# Fitting a minibinder to the surface of PemK

The surface we will look at belongs to the growth inhibitor PemK from Rhizobiaceae. It combines a helix near the end of the chain with neighbouring strands and loops, and it mixes hydrophobic side chains with charged ones. A helical minibinder of 63 residues was modelled against it.

The target sequence: MIRIERGSIYTVTAKGAYTGKPRPAIVLQTADLRLESIIVLPLTTDSVEESIVRVGIPPSASNGLRILSYAMCDKISTVPVANLKEKIGRIDDLELKKIEAALLTVLGFSD

The starting binder: SDDQKAAIMFLRLQRLKEDGKIKEAIEIGEALVDFYKKTPGLVAQEELQKAAEEMLKELKALS

Structure prediction before any mutation:
Amino acid sequence: MIRIERGSIYTVTAKGAYTGKPRPAIVLQTADLRLESIIVLPLTTDSVEESIVRVGIPPSASNGLRILSYAMCDKISTVPVANLKEKIGRIDDLELKKIEAALLTVLGFSD
Amino acid sequence: SDDQKAAIMFLRLQRLKEDGKIKEAIEIGEALVDFYKKTPGLVAQEELQKAAEEMLKELKALS
């Protein structure tokens, strides 16, 4: 049984499964092999990419990021598990819980 | 979006269940299932709605 751990950062391919440029995203749930989909949160280093709610994630050896990146909480999405390609690293539990709190803020504003 | 709202509630349900916060998990689980029932056409809805309903049933058996 293969288990994807919450807080892991994977490269995720765009829909279509072509040789398009993968984007790093944080896995927000533990995936069971019985589920075909997984909830992810894309990361960006681009200061001009539009997002309303961001959580900054400084680079570390454990998370595998090379420069300061931003989790775009208002861009949360559900993608097929098959779209997860390469594991880059994993964020720590403190950062994960900060993201989860920010997501609850997004939920309140979405109402 | 409605997809994002459902995803966030699903994540909250999983976290509360994992942490053993049964009453809170039941509350969000019921809200999520109700949301699915009145909001058709969400991403992976059939799979995720079934998973949410299973978690809610399990939680109620523990309470």

All structures here were computed, and each change in binding is a prediction model's rating of the interface, not a measurement. Edits always refer to the binder, and each trial was built on, and compared with, the best design so far.

## 1. K5L/A7V

We began in the first helix with K5L/A7V, and the modelled interface was essentially unchanged. L5 kept lysine's contact with the target's L107 but gave up its salt bridge to D111, while V7 added the target's I76 to alanine's contact with I39. Either both changes mattered little or they cancelled, and the starting design stayed.

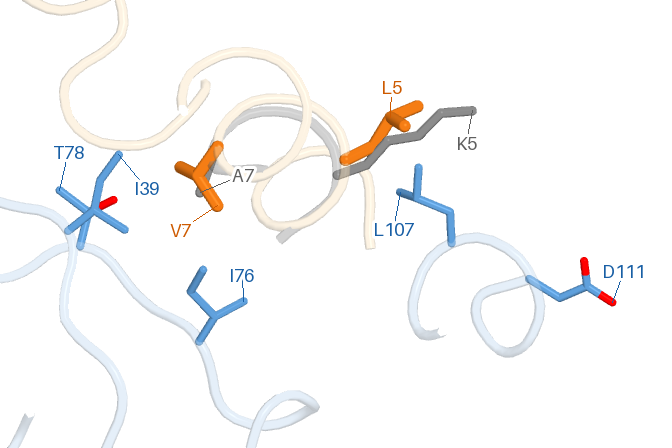
K5L/A7V near the target's I39, I76, L107 and D111, with old side chains gray, new ones orange and target residues blue. In every panel, a dashed line is a polar contact in that particular model; only those that persist from model to model count as bonds in the text.

## 2. F10L

F10L, also in the first helix, came out level in the prediction. Phenylalanine had rested against the target's Q29 and I39, whereas leucine reached only I39. The aromatic ring seemed dispensable, but the edit was not kept.

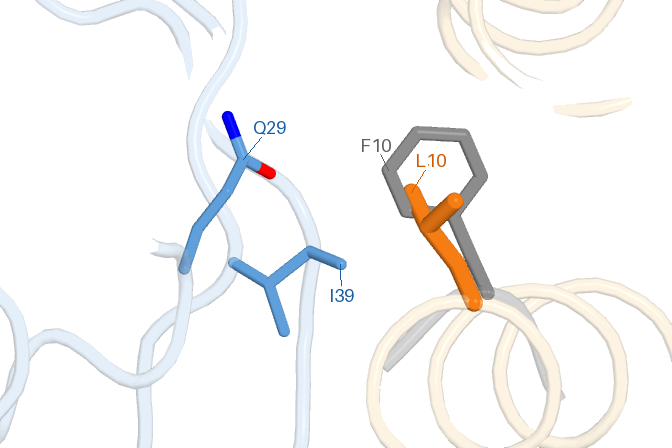
F10L beside the target's Q29 and I39.

## 3. E47R

With E47R, in the third helix, the modelled interface deteriorated sharply. Glutamate had lain against the target's L35 and E36, hydrogen bonding to S37 and to the backbone of E36. With arginine, the model could not place the binder reliably. A longer, positive side chain presumably could not replace those hydrogen bond acceptors.

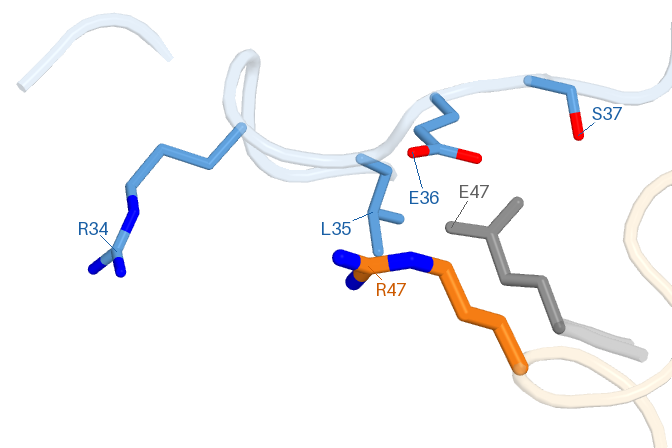
E47R with the target's R34, L35, E36 and S37.

## 4. R15A/E47D

The pair R15A/E47D was inferior by the score. In the first helix, R15 had formed a salt bridge with the target's E100, despite the nearby positive charges of R6 and K97; alanine hardly reached that patch. D47 still met the target's L35 and E36 and bonded to the backbone there. The lost salt bridge was a plausible cause, though the shorter acid may have contributed.

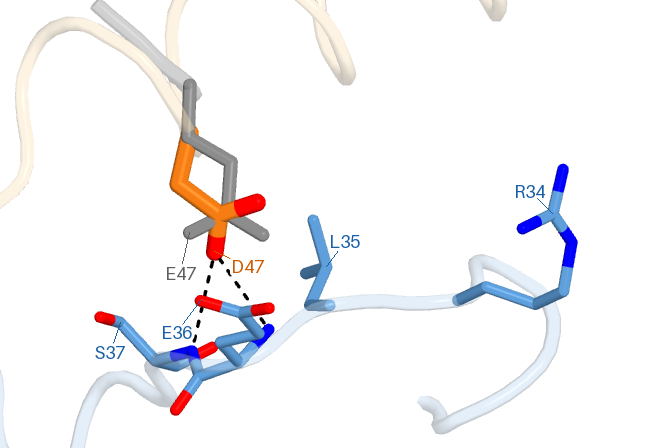
E47D against the target's loop and strand at R34 to S37.

## 5. Q14T/R15K

The predicted effect of Q14T/R15K was neutral, so neither edit was kept. At binder position 14, both residues only grazed the target around T30. K15 lay against the target's E100 without arginine's salt bridge, which suggested that a positive charge nearby might suffice, unless threonine was masking a loss.

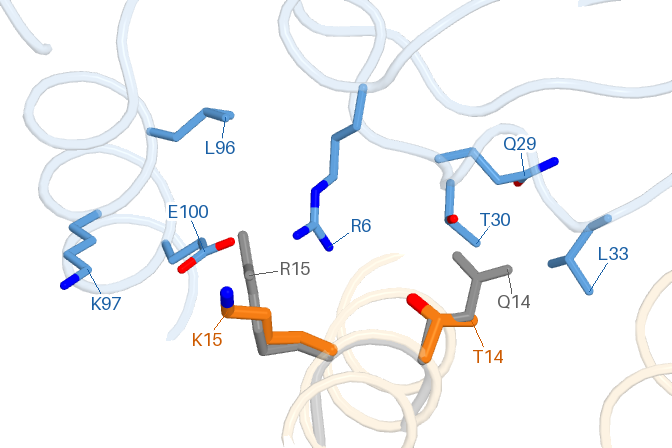
Q14T/R15K among the target's R6, Q29, T30, L33, K97 and E100.

## 6. Q4S/L48F

Q4S/L48F came out ahead in the prediction and became the best design so far. In the first helix, serine gave up glutamine's hydrogen bonds to the target backbone at D74 and I76. In the third, leucine had scarcely reached the target, but F48 settled against its Q29, L35, S37, I39 and T78. A broad ring filling unused space was the likelier explanation, although neither edit was tested alone.

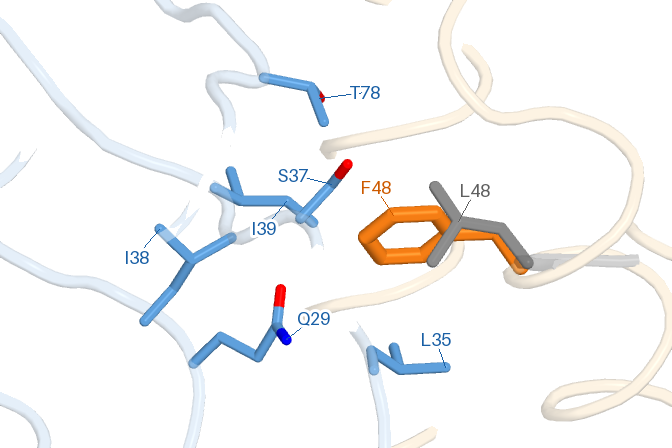
L48F with the target's Q29, L35, S37, I39 and T78.

## 7. Q14T

Next came Q14T by itself, and the modelled interface improved, so it was carried forward. In this background, Q14 had touched the target's T30 and hydrogen bonded to its backbone; threonine kept the contact without the bond. The contacts did not explain the gain. Notice that the same edit had brought no benefit alongside R15K in the starting design.

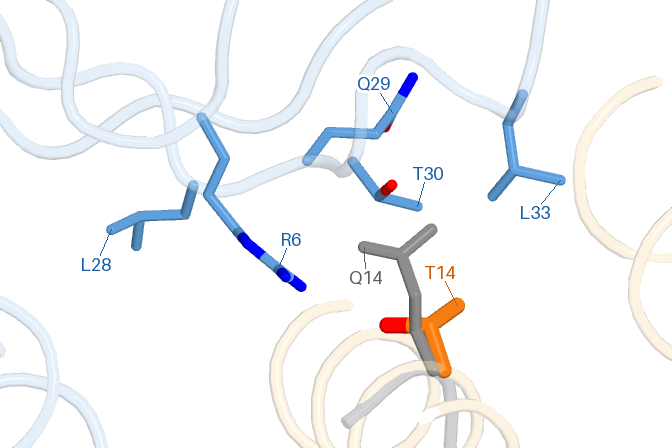
Q14T near the target's L28, Q29, T30 and L33.

## 8. K5R/R15L

K5R/R15L fell far behind in the prediction. R5 preserved lysine's salt bridge to the target's D111 and its contact with L107, but lost S110. L15 lay against the target's R6 and E100 with no charge to offer. A hydrophobic side chain among those charges looked the more suspect change, though the pair left this unresolved.

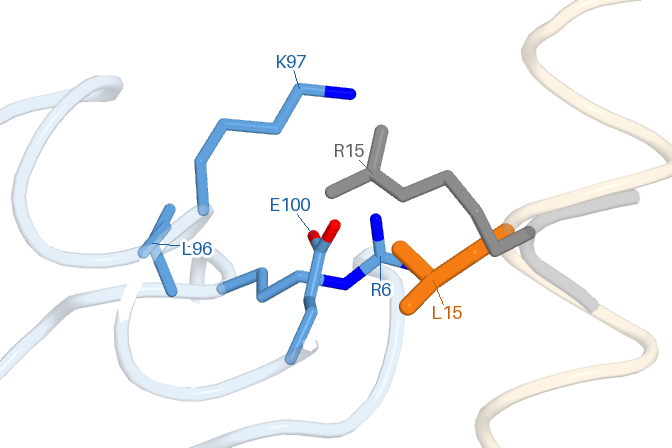
R15L facing the target's R6, L96, K97 and E100.

## 9. I8T

For I8T, the predicted effect was strongly negative. Isoleucine had reached from the first helix into a hydrophobic cluster formed by the target's I76, L103, V106 and L107. Threonine is branched too, but smaller and polar, and it yielded no dependable placement of the binder. It probably underfilled the cluster while burying a hydroxyl.

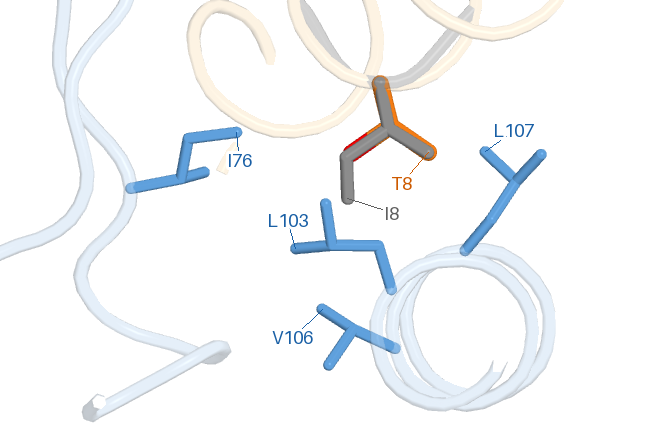
I8T laid onto the earlier design's pose, with the target's I76, L103, V106 and L107.

## 10. M9L/R15F

The modelled interface deteriorated with M9L/R15F. Binder position 9 touched the target's L107 before and after. F15 lay against the target's R6 and E100, again without the salt bridge. Suspicion therefore fell on position 15, although the change from methionine could not be cleared.

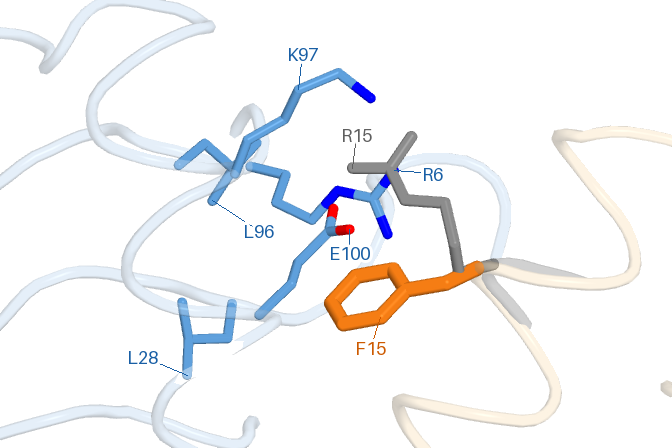
R15F among the target's R6, L28, K97 and E100.

## 11. A7P/L59V

A7P/L59V was superior by the score, and both edits joined the best design so far. Alanine had touched only the target's I39, while the proline ring also reached I76. Position 59, in the third helix, had no lasting target contact either way. Valine at position 7 had reached the same pair in trial 1 without a gain, so extra contact was an incomplete explanation. Proline may have reshaped the start of the helix, or V59 may have acted indirectly.

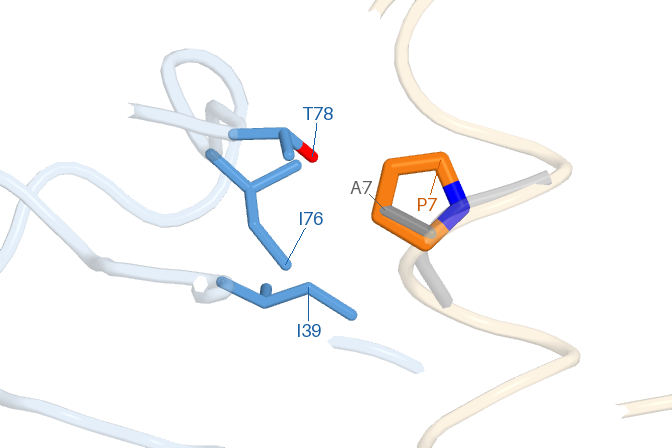
A7P beside the target's I39, I76 and T78.

## 12. D2F/L11Y

D2F/L11Y came out behind in the prediction. Binder position 2 stayed clear of the target. L11 had sat against the target's L28 and I39; tyrosine kept L28, left I39, and reached R6, L103 and E100, hydrogen bonding to the last. Those additions may not have repaid the lost hydrophobic fit, though an indirect cost from F2 remained possible.

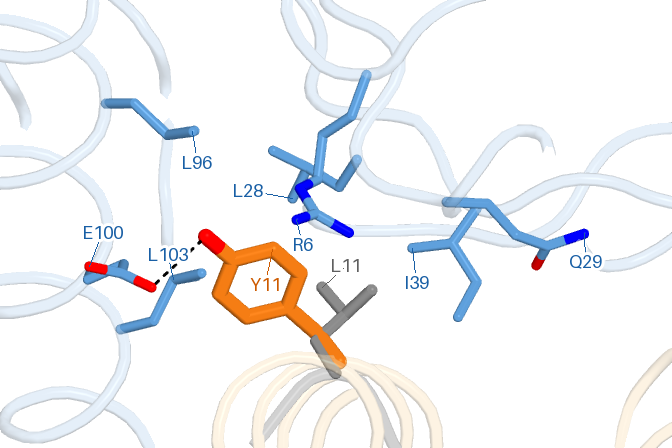
L11Y with the target's R6, L28, I39, E100 and L103.

## 13. P7L/I8K

By the score, P7L/I8K was greatly inferior. The two original residues had together covered the target's I39, I76, L103, V106 and L107, and the variant could not be positioned with confidence. Putting a charge into that hydrophobic cluster was probably costly, but the loss of proline could not be judged separately.

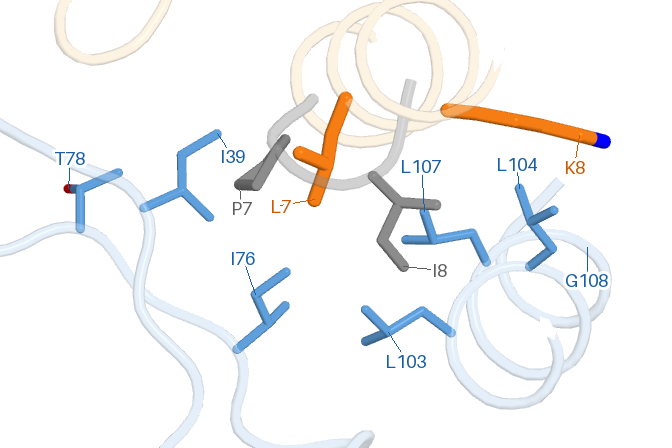
P7L/I8K near the target's I39, I76, L103 and L107.

## 14. K5R/R15L

We then saw K5R/R15L in the proline-containing design, where its predicted effect was again heavily negative. R5 touched the target's L107 and S110 but lacked lysine's hydrogen bond to the S110 backbone. L15 met the target's E100 without a salt bridge, and the binder's L11 lost the target's I39, as in trial 8. The cost held in two backgrounds, yet still belonged to the pair.

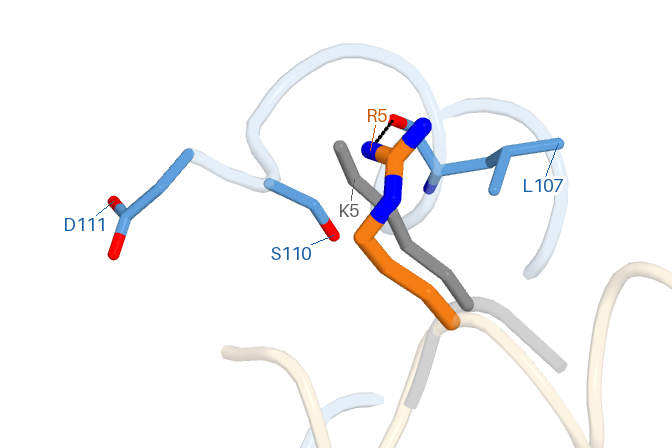
K5R beside the target's L107, S110 and D111.

## 15. L11N

Under L11N, the modelled interface deteriorated severely. Leucine had bridged the target's L28 and I39, and with asparagine no trustworthy arrangement emerged. The two side chains are similar in size, which pointed to polarity as the problem.

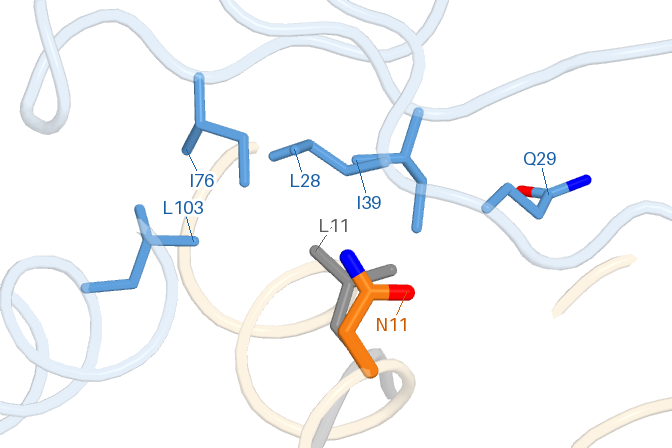
L11N laid onto the earlier design's pose, near the target's L28, Q29, I39 and L103.

## 16. E47M/F48D

E47M/F48D finished a long way behind in the prediction. Methionine touched the target's S37 but made none of glutamate's hydrogen bonds. Aspartate merely brushed the target's S37 and T78, vacating the surface the ring had covered. The third helix thus lost both polar and hydrophobic contacts, and either loss could have dominated.

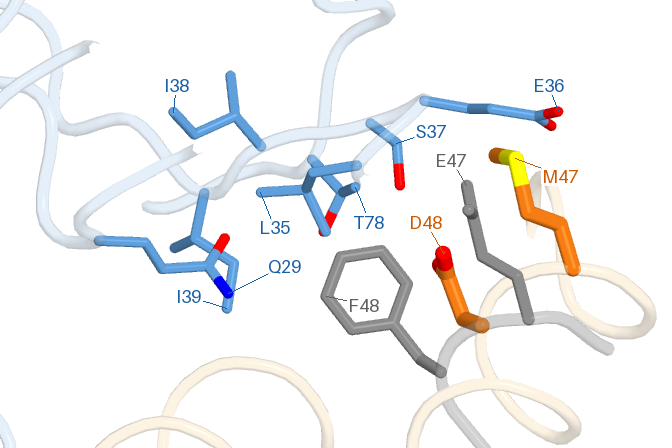
E47M/F48D against the target's Q29, L35, E36, S37, I39 and T78.

## 17. S4V/E18V

The predicted effect of S4V/E18V was negative. V4 gained a contact with the target's I76, which serine had only skimmed. At the other end of the first helix, V18 lost glutamate's salt bridge to the target's R6, along with its proximity to the like-charged D32. The bridge may have been worth more than the new packing, but the edits were not separated.

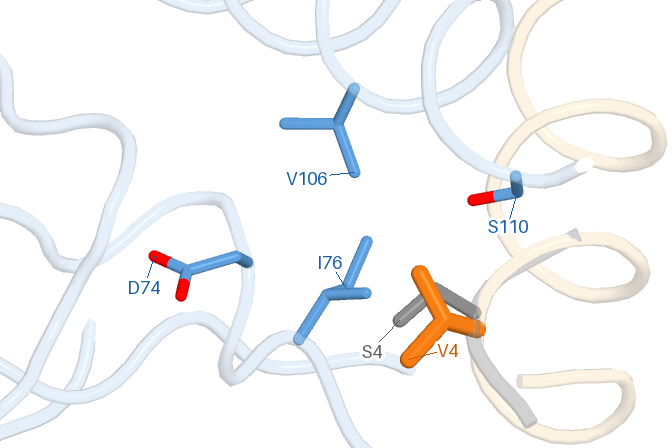
S4V near the target's D74, I76, V106 and S110.

## 18. D2E/E47R

D2E/E47R proved far inferior by the score. D2 had made no persistent target contact, whereas E47 had bonded to the target's E36 and S37. The variant's placement was uncertain, just as with E47R alone in trial 3, so arginine was probably responsible.

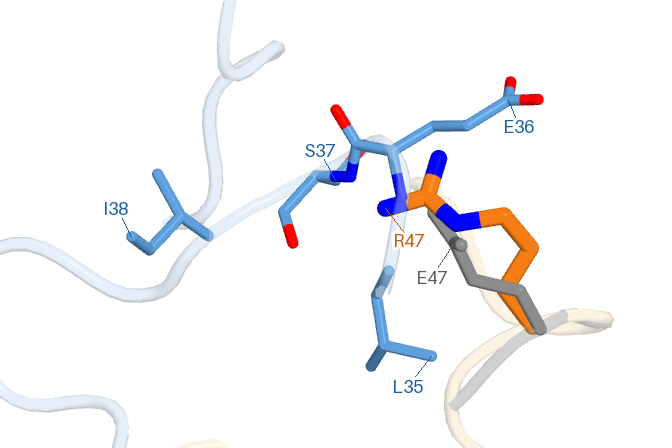
E47R laid onto the earlier design's pose, with the target's L35, E36, S37 and I38.

## 19. I8A

With I8A, the modelled interface deteriorated drastically. Where isoleucine had engaged the target's I76, L103, V106 and L107, alanine left the model without a reliable fit. Since alanine adds no polar group, this position apparently needed bulk as well as hydrophobicity.

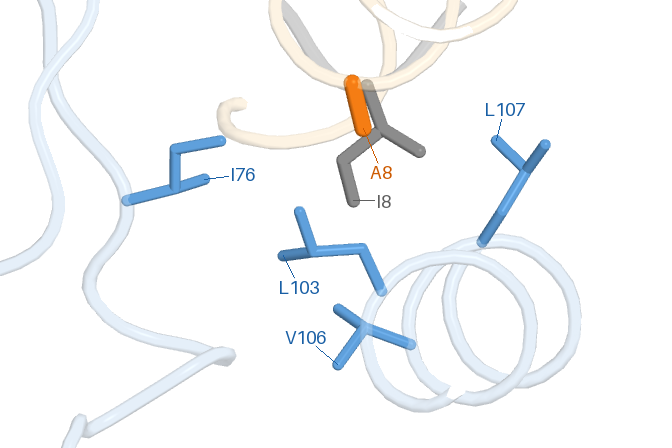
I8A laid onto the earlier design's pose, facing the target's I76, L103, V106 and L107.

## What this surface asks of a binder

The best design overall came from trial 11 and carried Q4S/A7P/Q14T/L48F/L59V. It stood far ahead of the start in the prediction, with a confidently modelled interface.

Its sequence: SDDSKAPIMFLRLTRLKEDGKIKEAIEIGEALVDFYKKTPGLVAQEEFQKAAEEMLKEVKALS

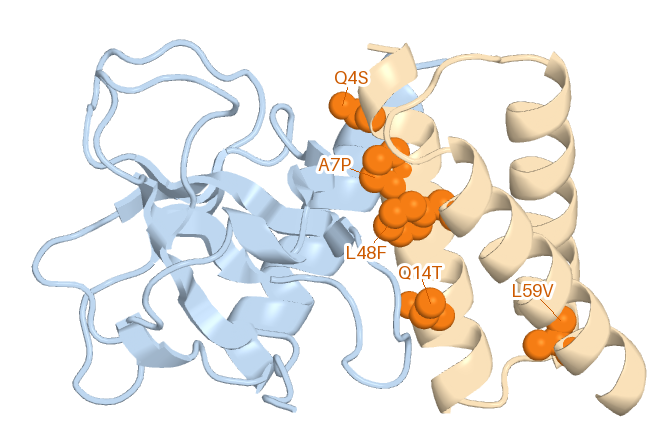
The final complex, with the target pale blue, the binder pale orange and side chains that differ from the start as orange spheres.

Above all, the predictions favored hydrophobic side chains of the right size on the first helix: the binder's I8 in the target's cluster of I76, L103, V106 and L107, and its L11 against the target's L28 and I39. On the third helix, they favored glutamate at position 47, bonding to the target's E36 and S37, beside a broad ring at position 48 covering the surface between the target's L35 and T78.

With less certainty, because the evidence came from paired edits, they favored a positive residue at binder position 15 facing the target's E100, an acid at 18 facing its R6, and proline at 7 against its I39 and I76. Threonine was preferred at binder position 14 for unclear reasons, and position 10 tolerated leucine.

The changes to avoid, by these predictions, were small or polar residues at position 8, a polar amide at 11, arginine at 47 and, probably, uncharged replacements at 15.